The surface in question, on a cupin type-2 domain-containing protein from Alphaproteobacteria, is a face of beta strands rich in valine, leucine, isoleucine and aromatic side chains, bordered by polar loops. A 65-residue minibinder covers it with two helices.

The target sequence is: MKVWKNGDTAGITPPNHFGGLTVLDVVPFSGSNFSVQVSKAPKGGGGELHHHDDWSQVFYMISGEMTFDTGKERFKLSAGQAVLFEPHDPHYTINEADEESTYLVITVKQ

The starting binder sequence is: SSLREADRRFERAYRRFMEAMRRRRRKRGSAGGEEAEREFRFALRELIRAARELFEALEAEEEQQ

Structure prediction before any mutation:
């Protein structure tokens, strides 16, 4: 039986994240081959450059904007836009705007 | 919709997305690659929709408490 709770780990800053970014687990990894999280990033909030060997991640912007840097490209997404990072796609994220952003992160194991 | 219904919809969307992603990878650069890419993009949109609905269903359940 899976337990789907918005408040189980509400409002925490995970390792390798900074600037007041918080992550809220909607579906934690421990019960499945996927996770669904909602992140909130104030101005200056983001995640350090990292990569995954066997995970894909989809970022979907609910509100605000986020800057993504892959080492080869740098771009912004705003509400309604998404990006997919496949295994071995490094990415760095930061909210450079004044408004807090809210976005989904969907992680799936290969 | 209820949280259980949203969870079932998300699990279906997840399975379809994984199948589409595997097929896209297999067909890259060959006949059928364009169709596989279209199917993958559709499955991706459905996965995002299902994830958003699951989050909304979870929020709705918490507000009732």

All structures here are computed, and the effect of each substitution is inferred from the predicted interface, not measured. Every variant changes the binder, and is made from and compared with the best design so far.

What happens with I48L, in the binder's second helix?

Result: Predicted affinity is far lower. I48 rests against the target's V58 and Y60, whereas the leucine variant cannot be placed on the target with confidence. The two side chains are equally large and similarly hydrophobic, which suggests that this spot depends on shape, with isoleucine's branch near the backbone fitting better.

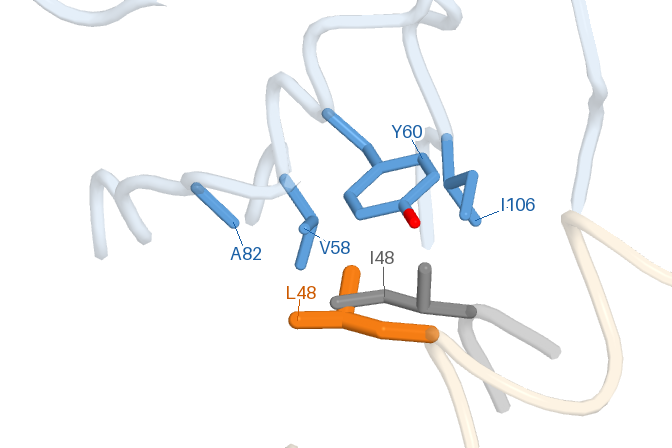
I48L is shown with the old side chain in gray, the new one in orange, and target residues V58, Y60, A82 and I106 in blue. These views use one predicted model apiece and draw its polar contacts as dashes; the description keeps to bonds found in a majority of the models.

How does E62D fare, near the end of the second helix?

Result: Predicted binding is about the same, and E62 stays. Glutamate lies against N6 in a target loop, while the shorter aspartate keeps the charge but only grazes N6, G7 and T9. Close contact here seems to contribute little.

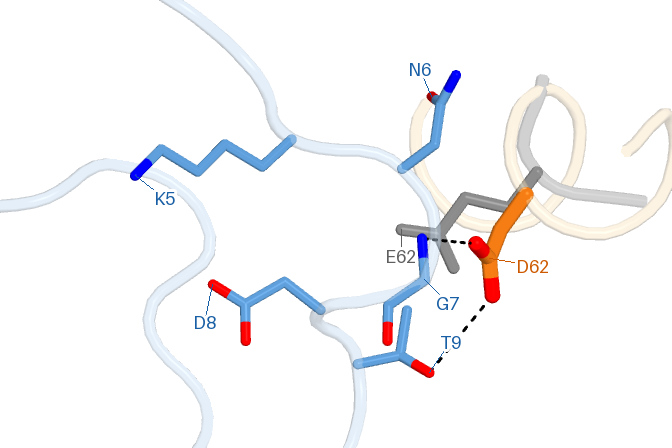
E62D is shown beside the target's K5, N6, G7, D8 and T9.

What does L58Q do, one turn back along that helix?

Result: It is predicted to diminish binding. L58 sits against the target's W4 and V26, and with glutamine no reliable binding arrangement emerges. A polar amide is probably a poor partner for these nonpolar side chains.

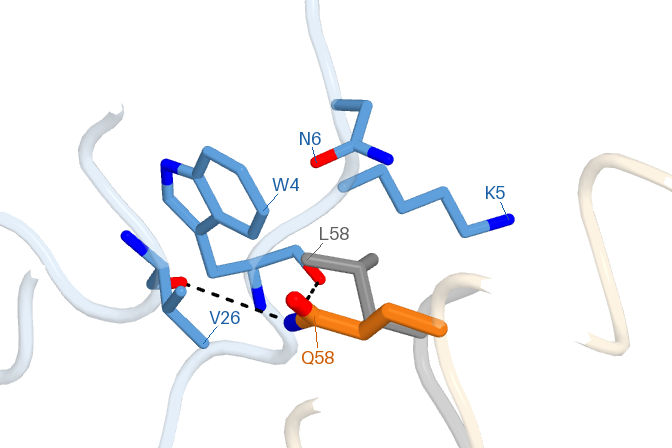
L58Q appears with target residues W4, K5, N6 and V26.

And L58I, at the same position?

Result: This variant comes out behind. Its placement is uncertain, so there is no telling whether leucine's contacts with the target's W4 and V26 survive. Since isoleucine is also hydrophobic, the position appears to favor leucine's shape as well as its chemistry.

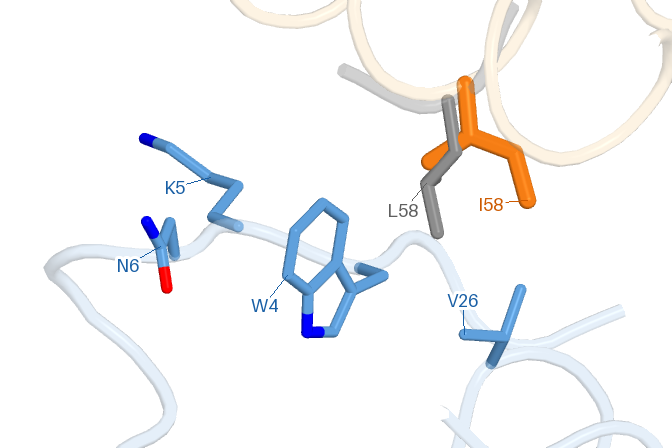
L58I appears with target residues W4, K5, N6 and V26.

What is the effect of Y14E, in the first helix?

Result: It is expected to hurt badly. Y14 lies against the target's F34 and V108, and the glutamate variant has no dependable docked position. Trading an aromatic ring for a charge beside hydrophobic residues is a likely cause.

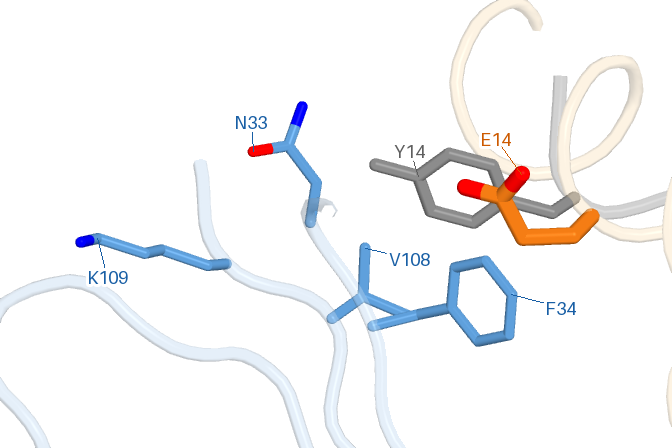
Y14E is drawn among the target's N33, F34, V108 and K109.

How does Y14L compare?

Result: Predicted affinity is lower than for the best design so far. Leucine could in principle suit tyrosine's partners on the target, F34 and V108, yet the complex is no longer modelled with confidence. Hydrophobic character alone seems insufficient here.

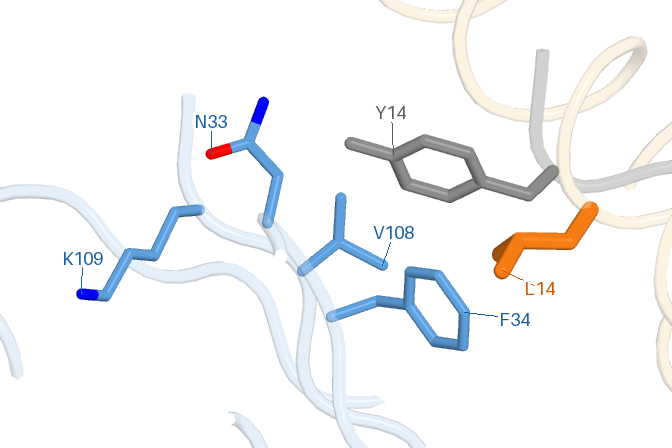
Y14L is drawn among the target's N33, F34, V108 and K109.

What comes of D7L, earlier in the first helix?

Result: It is predicted to boost binding and is carried forward. Aspartate only brushes the target's K2, and leucine instead brushes V27. A nonpolar side chain may sit more comfortably than a charge at the edge of the hydrophobic face, though so light a contact does not fully explain the gain.

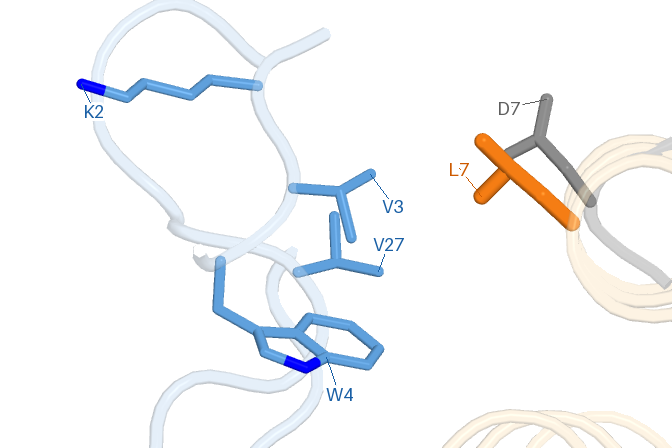
D7L is shown near target residues K2, V3, W4 and V27.

What about Y14F, which removes only tyrosine's hydroxyl?

Result: The variant comes out far behind. It retains the ring that meets the target's F34 and V108, but no trustworthy bound structure results. This points to a role for the polar hydroxyl, although the modelled contacts show no hydrogen bond from it to the target.

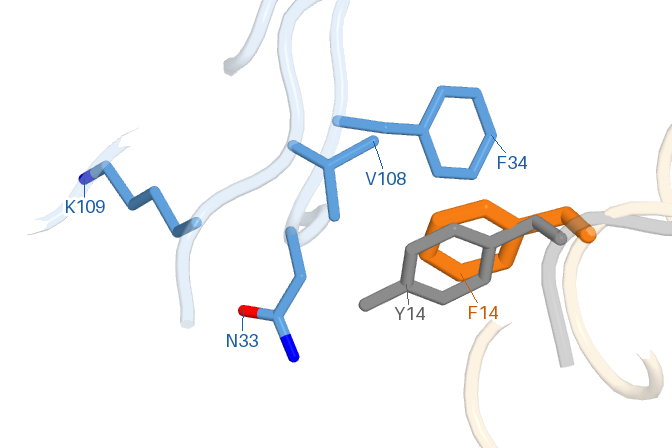
Y14F is shown with the target's N33, F34, V108 and K109.

How does the design respond to R52V, in the second helix?

Result: Predicted affinity is higher, and V52 joins L7 in the best design so far. R52 hydrogen-bonds to the target's Y60 in the starting design, but by this stage it only skims Y60 and L104. Valine settles against Y60, plausibly because a compact hydrophobic group suits the ring better than a long, flexible, charged one.

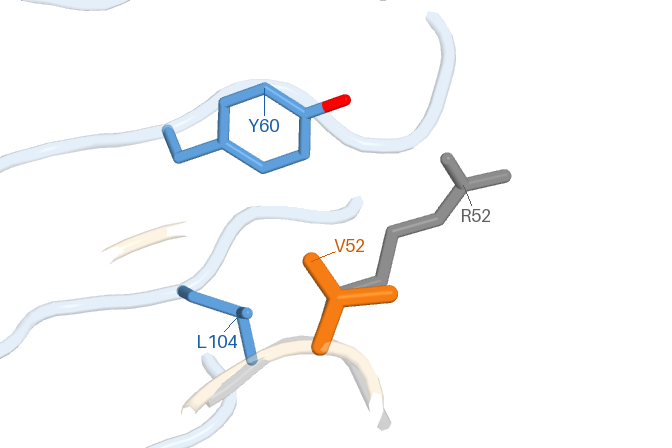
R52V is drawn next to the target's Y60 and L104.

What does E62I do at the end of that helix?

Result: The prediction is essentially unchanged, so the substitution is not kept. E62 now lies against the target's K5 and N6 and hydrogen-bonds to the N6 backbone. Isoleucine meets W4 and T9 instead, apparently an even exchange.

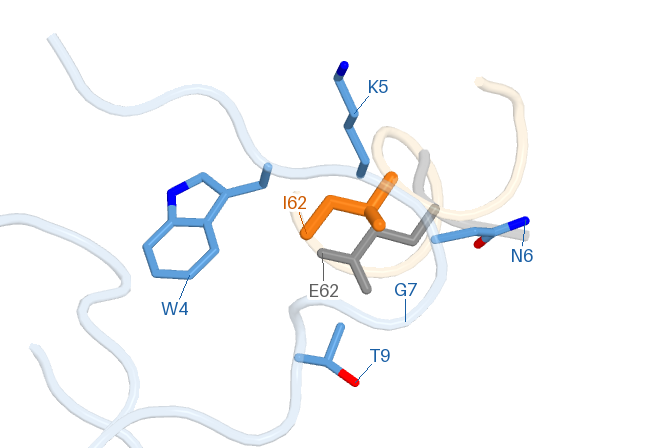
E62I appears alongside target residues W4, K5, N6, G7 and T9.

What happens with L3H, at the start of the first helix?

Result: It comes out about level, and L3 stays. Neither leucine nor histidine holds a consistent contact with the target, which may be why the added polarity goes unnoticed.

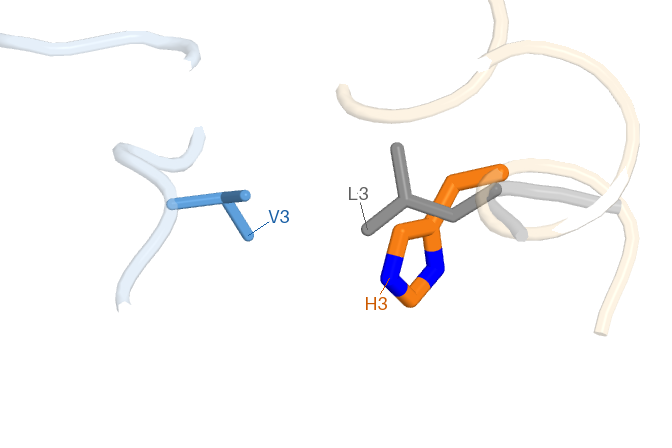
L3H is shown with the target's V3.

How does E62M fare?

Result: Predicted affinity hardly moves, and glutamate is retained. Methionine rests on the target's T9, giving up the contacts with K5 and N6, including the backbone hydrogen bond. Elsewhere the binder's V52 gains contact with the target's L104, but these shifts bring no net advantage.

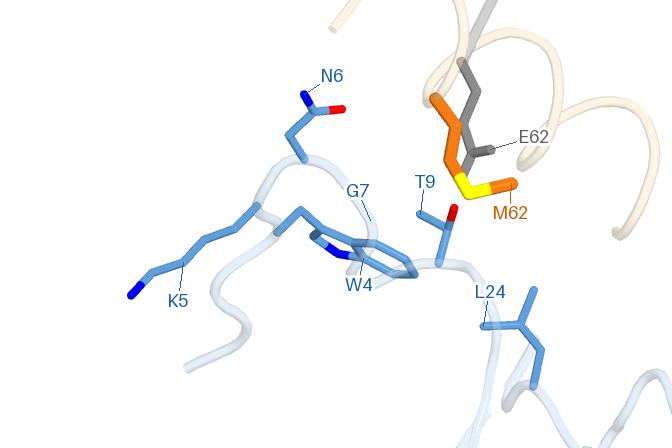
E62M is drawn with target residues W4, K5, N6, G7, T9 and L24.

What is the effect of Y14D, back in the first helix?

Result: It is predicted to diminish binding. Aspartate keeps tyrosine's contact with the target's F34 but loses V108. The binder's L7 picks up the target's V3, while its L54 parts from the target's V27. As with glutamate, a negative charge beside the hydrophobic face is probably costly.

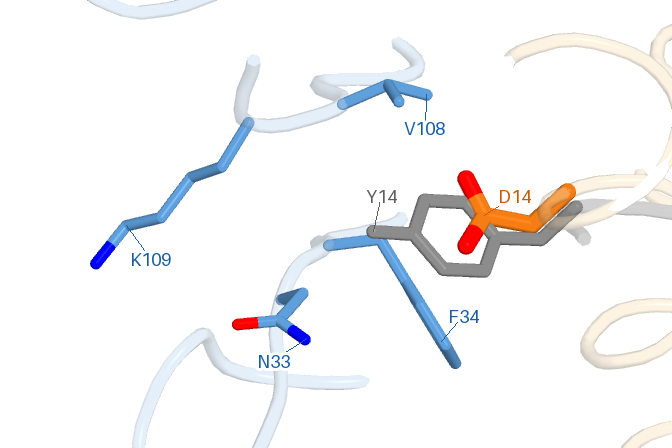
Y14D appears beside the target's N33, F34, V108 and K109.

What comes of F55G, in the second helix?

Result: Predicted affinity is much lower. F55 spans the target's V38, I62 and L104, and without it the binder has no convincing placement. Glycine offers no side chain to cover this patch and also tends to destabilize helices, so both effects may contribute.

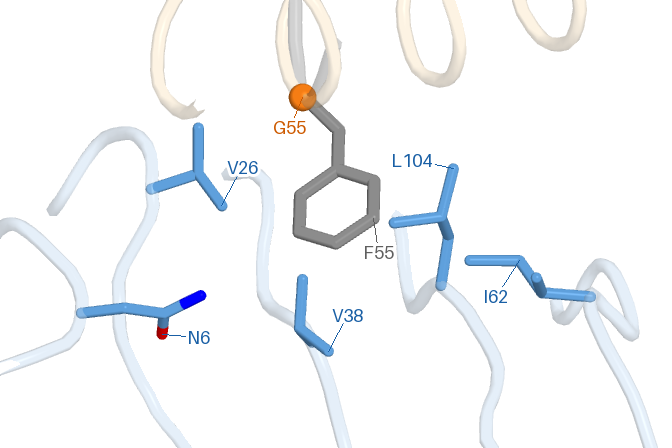
The F55G variant is laid onto the earlier design's pose, with target residues N6, V26, V38, I62 and L104.

What about F40Y, which adds a hydroxyl earlier in the second helix?

Result: It is expected to hurt. Tyrosine keeps phenylalanine's contact with the target's L84 and adds a hydrogen bond to E86. However, the binder's L44 loses the target's V58, and its E62 loses both its packing and its backbone hydrogen bond with the target's N6. The new bond may come at the price of shifting the whole helix.

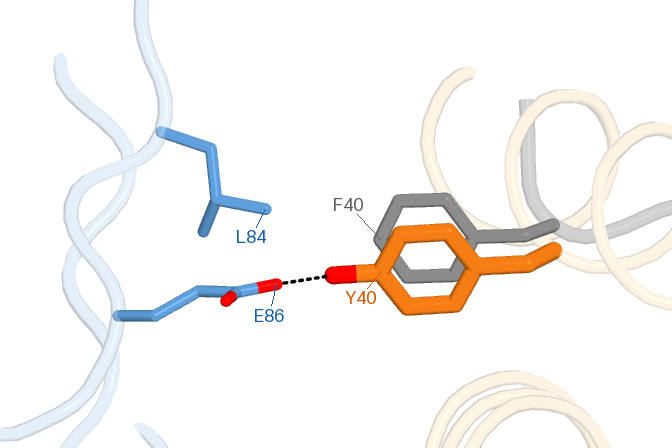
F40Y is shown next to the target's L84 and E86.

How does the design respond to L3F, near the binder's amino terminus?

Result: It comes out ahead in the prediction and is kept along with L7 and V52. Where leucine has no lasting contact, phenylalanine lightly reaches the target's V26 and V27. The larger ring may extend the hydrophobic coverage, though the contact is slim evidence. The gain comes despite the binder's E62 losing its hydrogen bond to the target's N6 backbone.

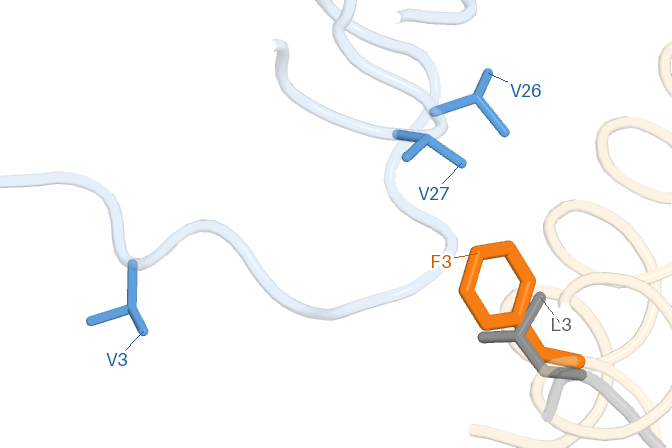
L3F is drawn near target residues V3, V26 and V27.

What does Y14N do?

Result: Predicted binding is about the same, and Y14 stays. Asparagine replaces tyrosine's packing against the target's F34 and V108 with a hydrogen bond to N33, while the binder's L7 comes to rest on the target's F34. An uncharged side chain able to hydrogen-bond may be what this position prefers, although asparagine is the only replacement tested with F3 present.

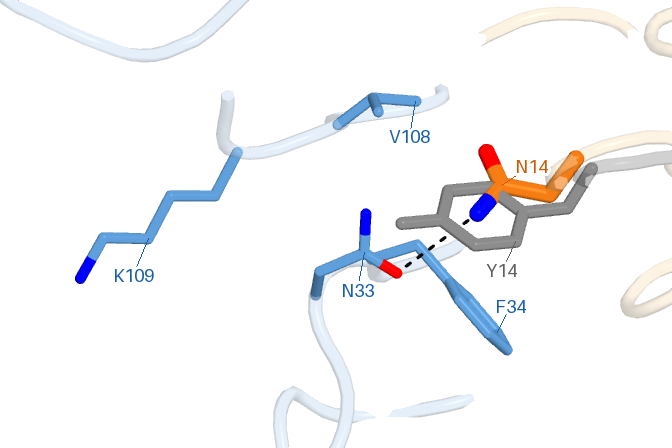
Y14N is shown among target residues N33, F34, V108 and K109.

What happens with E62Q, which removes a charge from the second helix?

Result: It is expected neither to help nor to hurt, and is not adopted. By now glutamate merely grazes the target's N6 and G7, and glutamine lies against T9 instead. The negative charge appears dispensable.

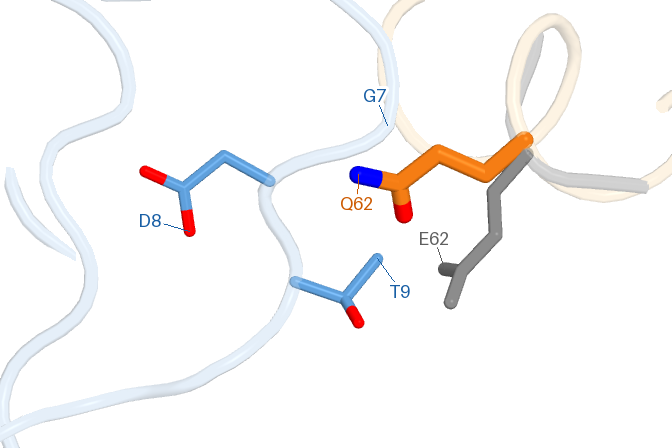
E62Q appears with the target's G7, D8 and T9.

And E59Q, the same exchange one turn earlier?

Result: Predicted affinity is essentially unchanged, and E59 remains. Neither side chain engages the target in a sustained way, consistent with a position outside the interface.

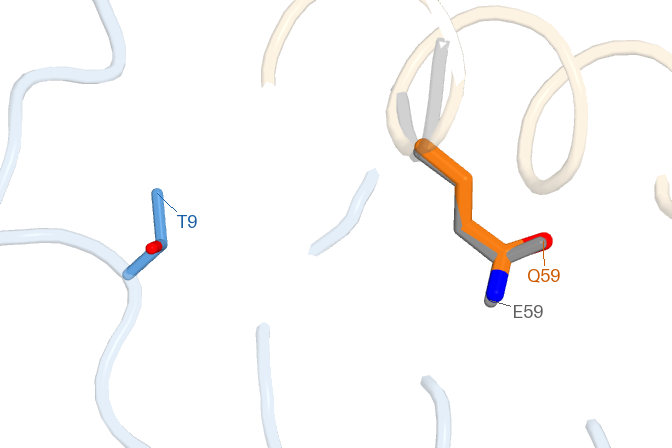
E59Q is drawn with the target's T9.

The best design overall combines L3F, D7L and R52V. It comes out far ahead of the starting design in the prediction, and its interface is modelled with confidence.

Its sequence is: SSFREALRRFERAYRRFMEAMRRRRRKRGSAGGEEAEREFRFALRELIRAAVELFEALEAEEEQQ

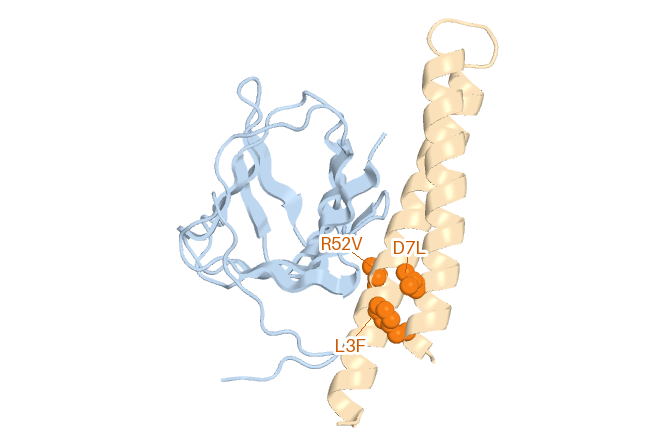
The whole final complex is shown with the target in pale blue, the binder in pale orange, and the side chains that differ from the start as orange spheres.

Against this target, the predictions favor closely fitted hydrophobic side chains across the strands. On the binder's second helix, I48 covers the target's V58 and Y60, F55 covers V38 and I62, L58 meets V26 and N6, and F40 meets L84. Every replacement tried at these binder positions lowers predicted affinity. A compact valine is preferred to arginine at position 52, over the target's Y60 and L104. The binder's F10, E11, M18, L44, L47, A51 and L54 complete the modelled packing, while at the rim R24 forms a salt bridge with the target's E86 and R25 a hydrogen bond with its Q110, though no variant tests these.

On the first helix, the predictions favor phenylalanine at position 3, leucine at 7, and an uncharged side chain with a polar group at 14, either tyrosine or, in the final background, asparagine. Binder positions 59 and 62 tolerate the substitutions tried without gaining from them. The changes to avoid are an acidic or purely nonpolar residue at 14, glutamine at 58, glycine at 55, an added hydroxyl at 40, and even the seemingly harmless exchange of leucine and isoleucine at 48 or 58.